The target was the regulator of nucleoside diphosphate kinase from Bradyrhizobium.

Target sequence: MSNIGVDTTERLPSIVIPRRDHARLERLADDAVKERHPVGSFLMSEIRRAVVFETNQVPDGAVCLNEWVTYRVDGGRQSESKILVCPHDLRNGLVELSVLSPLGAALLGMSVGQRMKFFSIEGGLHSVIVESVLAPAGAPVLFPAKSCRSAGRASTSSPEPDDDGPQAA

Starting nanobody (VHH), numbered sequentially along the chain: QVQLVETGGGLVQPGGSLKLSCAASGSILRFYSVGWYRQAPGKQRELVATMSYSGSTNSEDSVKGRFTISRDNAKNTVYLQMNSLKPEDTAVYYCNANLGDVRYGNYWGQGTQVTVSS

This is the structural model for those sequences.
Amino acid sequence: MSNIGVDTTERLPSIVIPRRDHARLERLADDAVKERHPVGSFLMSEIRRAVVFETNQVPDGAVCLNEWVTYRVDGGRQSESKILVCPHDLRNGLVELSVLSPLGAALLGMSVGQRMKFFSIEGGLHSVIVESVLAPAGAPVLFPAKSCRSAGRASTSSPEPDDDGPQAA
Amino acid sequence: QVQLVETGGGLVQPGGSLKLSCAASGSILRFYSVGWYRQAPGKQRELVATMSYSGSTNSEDSVKGRFTISRDNAKNTVYLQMNSLKPEDTAVYYCNANLGDVRYGNYWGQGTQVTVSS
């Protein structure tokens, strides 16, 4: 029951964590492991493999704490949208998703378009794809929480050229 | 594997009280957030009250001051004290225990009927 994670022989998507969240997430995972929380080891594993970015340099489309994520599980007909939160901030499970859950830990740090597999606590294997990190239409305005977005930075408009892109450079 | 069994539902007059209990099989309820949800016929299931594993609580506005969630981790049991009951509280009440994900990290009970009528 407690081995919630992915097969280590299968390639995992690259994931990113902003520096401002990294210490809090690591402490949360350490505490969960000490308490034998069923998701603790999986969350720790995800945090340890993540690429840590300076908060103002986190790529657009990354799944971050206190922000919306829209995803689809197992190719289902409908997407689901949740705000990814730490457990102490969870108030309504219909809107919020704990990062200390199988799905929440799997989504952490993913980017739009990436896929990942995870096990439910009942042992079922599932696959999730991130579709968007924008607030869904009609979503209520949430009270400000710490956000990883680098809103307003013009440097986001000078991305690295794709290496398969223009050969003239 | 956790199984949840609700008891304590029934028929009550408006203004009355009921206390619902939710007994969990297994001894690990202390690692879960717990809650009560309700569903009236033809309506979607709605949150009534939740409690995180750290003890923080949240309730739907329509029940604040009337309903109180509590848990006894030693008895592996969750409670809902319902006071000043109204006909609009009539529903099946469900107990939930989850790891912060009501879909892939949770358990639900089978529900107990609460009917408030004169």
């Amino acid at each position: 029951m407690s081995n919630i994670g992915v097969d280590t022989t299968e390639r995992l998507p690259s994931i990113v964590i902003p520096r401002r969240d990294h210490a809090r997430l690591e402490r949360l995972a350490d505490d969960a492991v000490k308490e034998r929380h069923p998701v603790g080891s999986f969350l720790m594993s995800e945090i340890r493999r993540a690429v840590v970015f300076e908060t103002n340099q986190v790529p657009d489309g990354a799944v971050c704490l206190n922000e919306w994520v829209t995803y689809r599980v197992d190719g289902g007909r409908q997407s689901e949208s949740k705000i990814l939160v730490c457990p102490h901030d969870l108030r309504n499970g219909l809107v919020e998703l704990s990062v200390l859950s199988p799905l929440g830990a799997a989504l952490l740090g993913m980017s739009v378009g990436q896929r990942m597999k995870f096990f439910s606590i009942e042992g079922g294997l599932h696959s999730v794809i991130v579709e968007s990190v924008l607030a869904p239409a009609g979503a209520p305005v949430l009270f400000p929480a710490k956000s990883c977005r680098s809103a307003g930075r013009a440097s986001t408009s000078s991305p690295e050229p794709d290496d398969d892109g223009p050969q003239a450079a | 594997q956790v199984q949840l069994v609700e008891t304590g539902g029934g028929l009550v007059q408006p203004g009355g009280s009921l206390k619902l209990s939710c007994a969990a099989s297994g001894s690990i309820l202390r690692f879960y957030s717990v809650g009560w949800y309700r569903q009236a016929p033809g309506k979607q299931r709605e949150l009534v009250a939740t409690m995180s594993y750290s003890g923080s609580t949240n309730s739907e506005d329509s029940v604040k001051g009337r309903f109180t969630i509590s848990r006894d981790n030693a008895k592996n049991t969750v409670y809902l004290q319902m006071n000043s009951l109204k006909p609009e509280d009539t529903a099946v009440y469900y107990c939930n225990a989850n790891l912060g994900d009501v879909r892939y990290g949770n358990y639900w009970g089978q529900g107990t009927q609460v009917t408030v009528s004169s």

All structures and binding effects described here were predicted by computation, and none is an experimental finding.

The first round introduced G100E into CDR3. In silico, the variant's affinity declined relative to the starting design, which remained the template for further mutations. The backbone of binder G100 had formed a hydrogen bond with the backbone of target S98, but the glutamate variant could not be placed reliably on the target. Main chains must approach closely to pair in this way, so there may have been little room for a side chain.

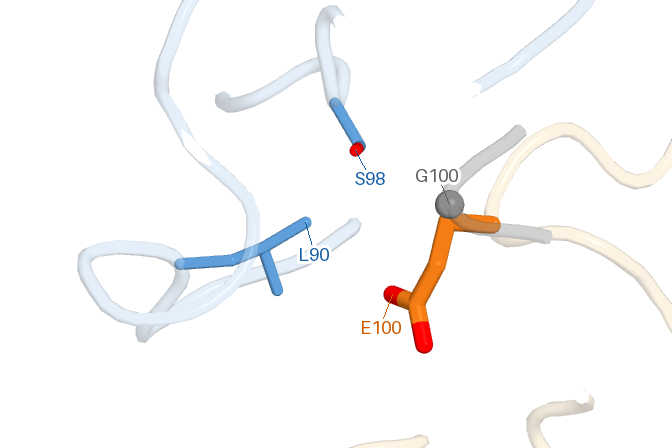
G100E beside target L90 and S98, with the old side chain in gray, the new one in orange and target residues in blue. In every panel, a dashed line is a polar contact in that particular model; some don't hold up in repeat predictions, and the text doesn't count them.

For N58S/D101I/R103K, tested in round 2, the prediction was a much weaker affinity, and the template was kept. In CDR2, N58 had lain against target R91 and hydrogen-bonded to its backbone. In CDR3, D101 had contacted target L97 and L103, while R103 had formed a salt bridge with target E80. Lysine keeps the charge of arginine, though not its reach or its flat guanidinium group. No dependable complex emerged, however, and the loss could not be assigned to any one mutation.

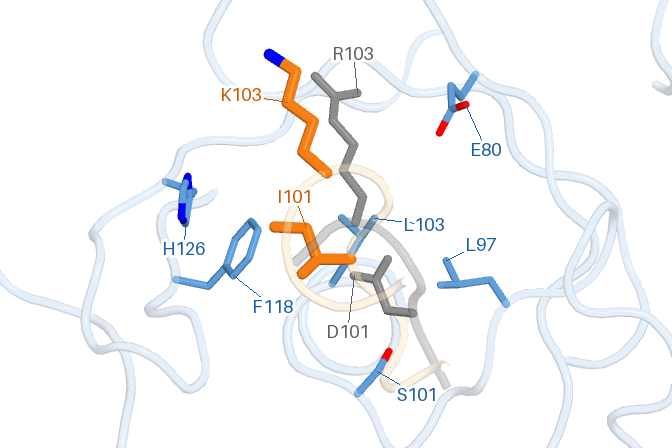
D101I/R103K among target residues including E80, L97 and L103.

Round 3 made the CDR2 mutation S56D. Versus the template, it was predicted to bind about equally well, and it was not carried forward. Neither serine nor aspartate kept a steady contact with the target, so the added charge apparently found no partner.

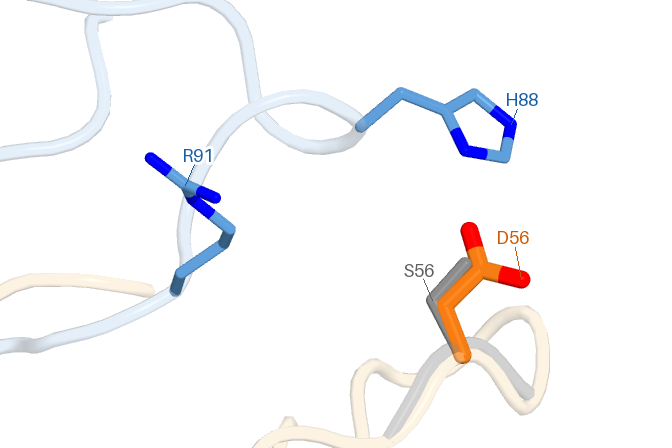
S56D shown with target H88 and R91.

Round 4 combined L99N/G105Q in CDR3. Computationally, this binder bound less favorably than the template and was set aside. L99 had rested against target P38 and I121, and G105 had only grazed target I121. The variant exchanged a hydrophobic side chain for an amide and added bulk at a glycine, but its binding mode was too uncertain to show which mattered.

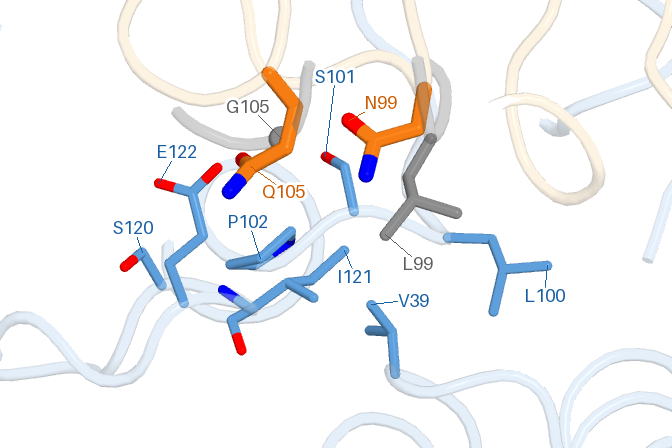
L99N/G105Q near target S101, P102, I121 and E122.

Round 5 tested I28Y/D101L/Y104V. Relative to the template, it was predicted to bind worse, and it was discarded. I28, in CDR1, had made no lasting contact, whereas D101 had met target L97 and L103, and Y104 had covered target V73 and L103. Valine is much shorter than tyrosine and may have left that hydrophobic surface unfilled, although the model gave no clear complex in which to check.

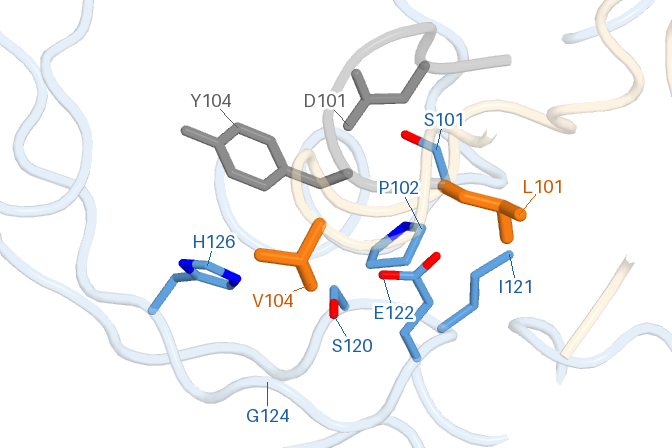
Y104V/D101L laid onto the earlier design's pose, near target S101, S120, I121 and H126.

Round 6 introduced S33L/V102N. In silico, affinity was on par with the template, which stayed unchanged. In CDR1, S33 had only brushed target L90, and leucine made a fuller contact with it. In CDR3, asparagine replaced the nonpolar contact of V102 with target G93 by a hydrogen bond to that residue's backbone. Binder L99 also reached target H37 and binder Y104 reached target S120, while framework L47 left target N92. These gains and losses appeared to cancel.

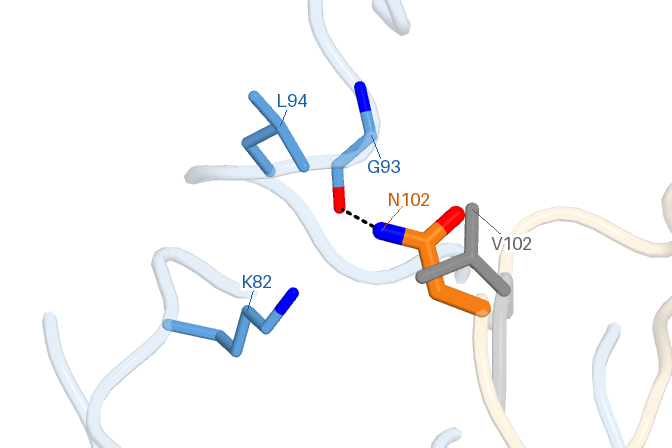
V102N beside target K82, G93 and L94.

In round 7, N58D/G100L/D101L greatly weakened the predicted affinity and was rejected. The mutations fell on residues that had engaged the target: N58 at target R91, G100 at the backbone of target S98, and D101 at target L97 and L103. The variant had no well-defined position on the target. Round 1 suggested that replacing G100 contributed, but the other mutations could have added to the loss.

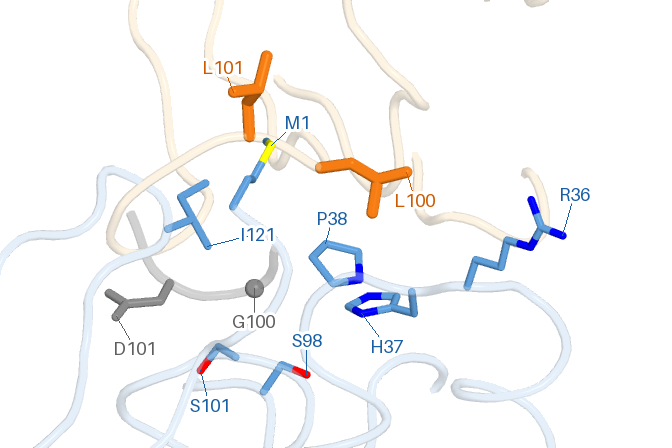
G100L/D101L laid onto the earlier design's pose, near target H37, P38, S98 and S101.

Round 8 tested S52A/V102L. Versus the template, it was predicted to bind better, and it became the new template. Position 52, in CDR2, had no steady contact before or after. Binder L102 retained the contact with target G93 and extended to target L94, a hydrophobic partner suited to the longer side chain. Binder Y104 gained target S120, while T50 lost its hydrogen bond to target R91 and N58 no longer lay against that arginine. The leucine contact offered a plausible explanation, but neither mutation was tested alone.

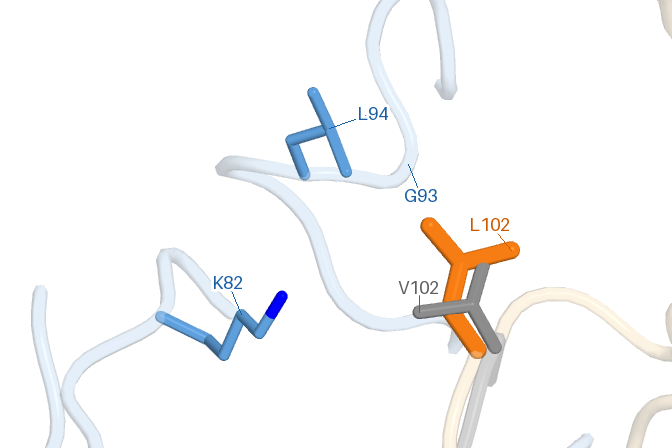
V102L beside target K82, G93 and L94.

Round 9 added S33I/T50D/S54D. Computationally, this binder bound more favorably than the template and replaced it. I33 settled against target L90, where serine had made no steady contact. In CDR2, D50 lost the faint contact of threonine with target R91, and D54 touched target H88 more lightly than serine had. Elsewhere, binder L99 gained target H37 and S101, Y107 hydrogen-bonded to the backbone of target I121, and L102 left target G93 and L94. Pairing isoleucine with leucine may have helped, although a similar contact in round 6 had come with no net gain, and the credit belonged to the set.

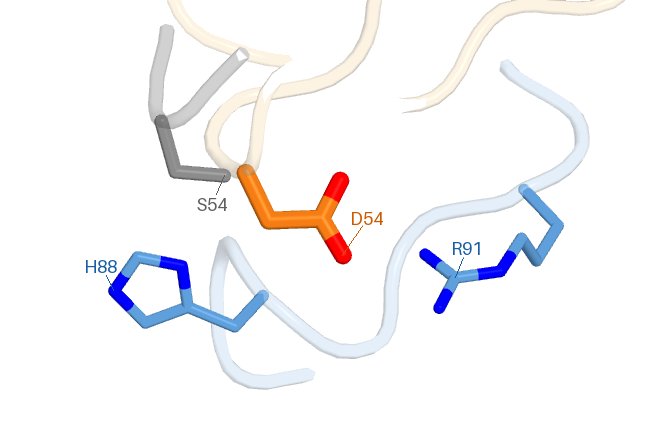
S54D shown with target H88 and R91.

Round 10 made the single mutation G100A. Relative to the template, it was predicted to bind far worse, and glycine was retained. G100 had still been paired with the backbone of target S98, whereas the alanine variant gave no trustworthy complex. Since even a methyl group was poorly tolerated, the position probably required either very close approach or a backbone conformation that glycine adopts most easily.

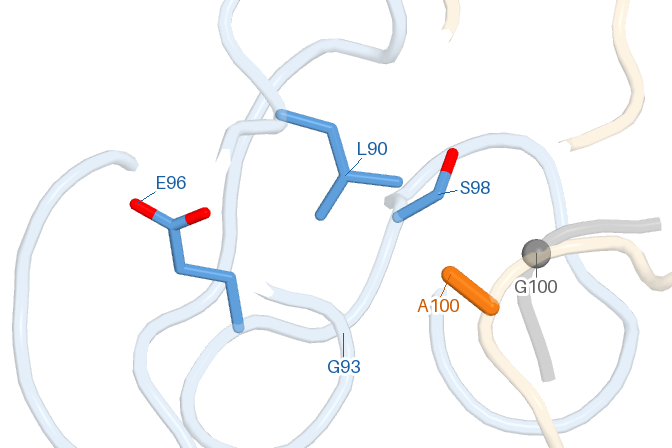
G100A among target L90, G93, E96 and S98.

Round 11 tested Y104M. In silico, affinity fell far below that of the template, and the mutation was dropped. Y104 had nestled among target V73, L103, F118, S120 and H126, with a main-chain hydrogen bond to target I121. The methionine variant bound in a different orientation, with M104 against target F42 and F119. A flexible hydrophobic chain apparently could not stand in for the broad, rigid ring.

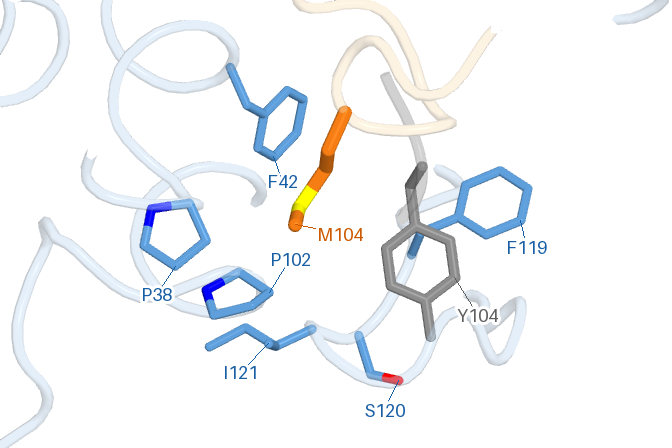
Y104M with the old binder laid onto the new pose, near target F42, F119, S120 and I121.

In round 12, L99S greatly improved the predicted affinity, and the variant became the template. L99 had contacted target H37, S101 and I121. With serine the binder shifted, and the main-chain hydrogen bond to target S98 passed from G100 to S99. Framework V2 gained target I121, and CDR1 S27 gained target P38 and a hydrogen bond to target H37, while binder F31 left target R36 and P38. The small side chain may have allowed the binder to seat more snugly. Polarity alone seemed an unlikely explanation, since the larger asparagine had fared worse in round 4, albeit alongside G105Q.

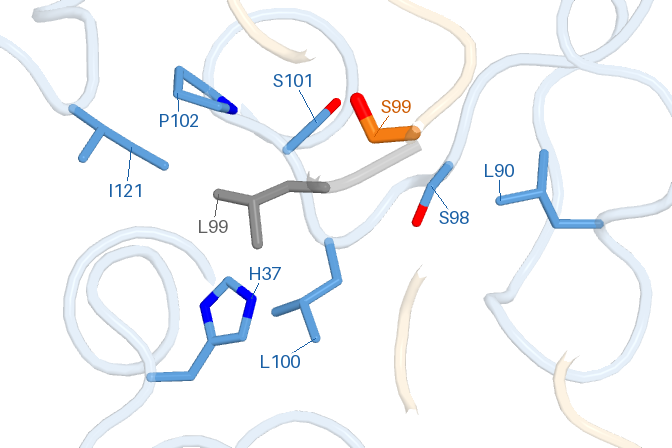
L99S among target H37, S98, S101 and I121.

Round 13 introduced R30Y/D101Y/Y107K. Versus the template, it was predicted to bind far worse, and it was not kept. R30, in CDR1, had formed a salt bridge with target E35, D101 had contacted target L103, and Y107 had hydrogen-bonded to target E122. Tyrosine could not supply the charge at position 30 and added considerable bulk at 101. Lysine might in principle have paired with target E122, but no reliable structure was obtained, and the individual effects stayed unresolved.

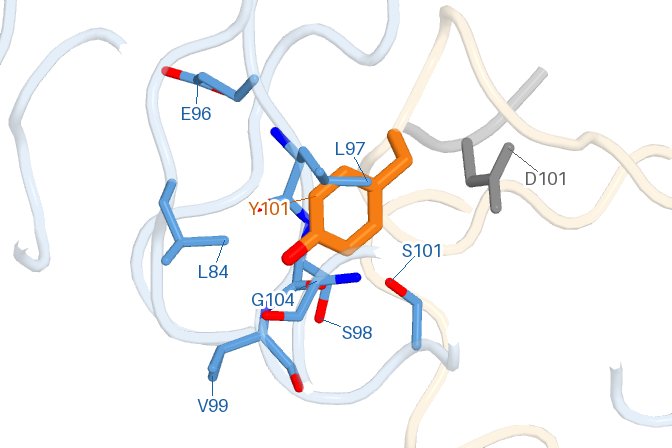
D101Y laid onto the earlier design's pose, near target L97, S98 and S101.

Round 14 tested G100M. Computationally, this binder bound much less favorably than the template, which was retained. In the shifted complex, the backbone of G100 had hydrogen-bonded to target K82, and with methionine the model found no convincing placement. The preference for glycine had thus survived a change of partner, again suggesting a constraint of space or loop geometry.

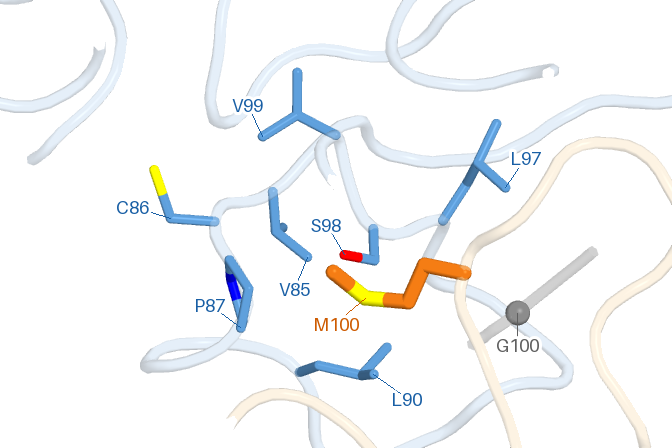
G100M laid onto the earlier design's pose, near target P87, L90, L97 and S98.

Round 15 made Y104H. Relative to the template, it was predicted to bind far worse, and tyrosine stayed. Y104 had hydrogen-bonded to target D74 and H126 and lain against target S120 and H126. Histidine kept only the nonpolar contact with H126. The binder also shifted, separating V2 from target I121 and S27 from target H37 and P38. Aromatic character alone therefore seemed insufficient, and the length and hydroxyl group of tyrosine probably both mattered.

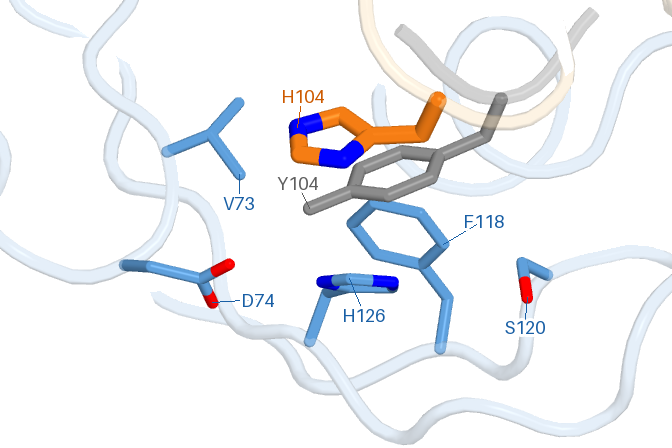
Y104H among target V73, D74, F118, S120 and H126.

Round 16 combined S27W/F31Y/S99L. In silico, affinity declined relative to the template, and the variant was set aside. W27 kept the contact with target P38 but lost the hydrogen bond of serine to target H37. Y31 gained a hydrogen bond to target E35 and preserved the contacts of phenylalanine except that with target L28. L99 retained the backbone pairing with target S98 and pressed against target S98 and S101. Binder A52 gained target R91, but V2 left target I121 and I28 left target H37. Restoring leucine plausibly undid part of the gain from round 12, although the CDR1 mutations could also have contributed.

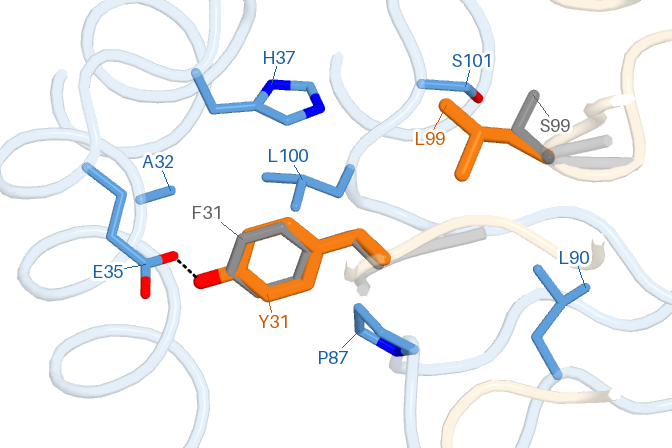
F31Y/S99L among target E35, H37, P87, L100 and S101.

The best design overall came from round 12. It carried S33I/T50D/S52A/S54D/L99S/V102L and was predicted to bind far better than the starting nanobody, with a confidently modelled interface.

Final sequence: QVQLVETGGGLVQPGGSLKLSCAASGSILRFYIVGWYRQAPGKQRELVADMAYDGSTNSEDSVKGRFTISRDNAKNTVYLQMNSLKPEDTAVYYCNANSGDLRYGNYWGQGTQVTVSS

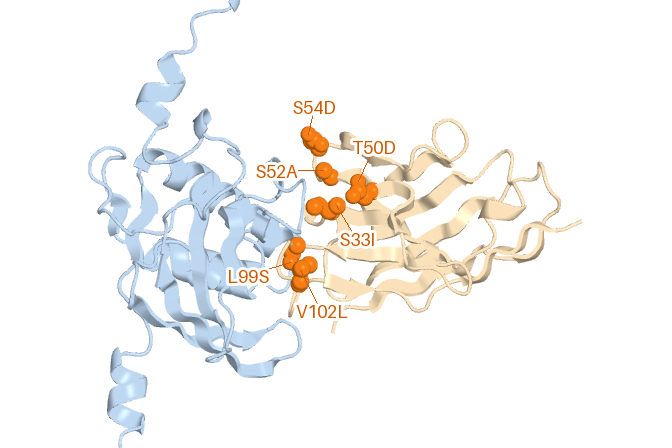
The whole final complex, with the target in pale blue, the binder in pale orange and side chains that differ from the start as orange spheres.

For this target, the predictions favored a CDR3 that could bring its backbone close to the surface. The clearest preferences were a small serine at binder position 99, paired with the strand at target S98, glycine at 100, hydrogen-bonded to target K82, and tyrosine at 104, reaching target D74, S120 and H126. The best design also kept D101 against target L103, R103 in a salt bridge with target E80, and Y107 hydrogen-bonded to target E122, although these residues were changed only in combinations.

Outside CDR3, the favored interface mixed hydrophobic and polar contacts, none of them tested in isolation. Binder F31 lay among target L28, E35, H37, P87 and L100, I33 against target L90, Y53 against target P87 and H88, and V2 against target I121. Binder S27 hydrogen-bonded to target H37, while R30 and D54 formed salt bridges with target E35 and R91, respectively.

The predictions argued against any side chain at position 100, a bulky one at 99, and smaller or nonaromatic replacements for Y104. Every variant with a hydrophobic replacement for D101 also fared worse, though always alongside other mutations, and adding a negative charge at position 56, which made no steady contact, brought no predicted benefit.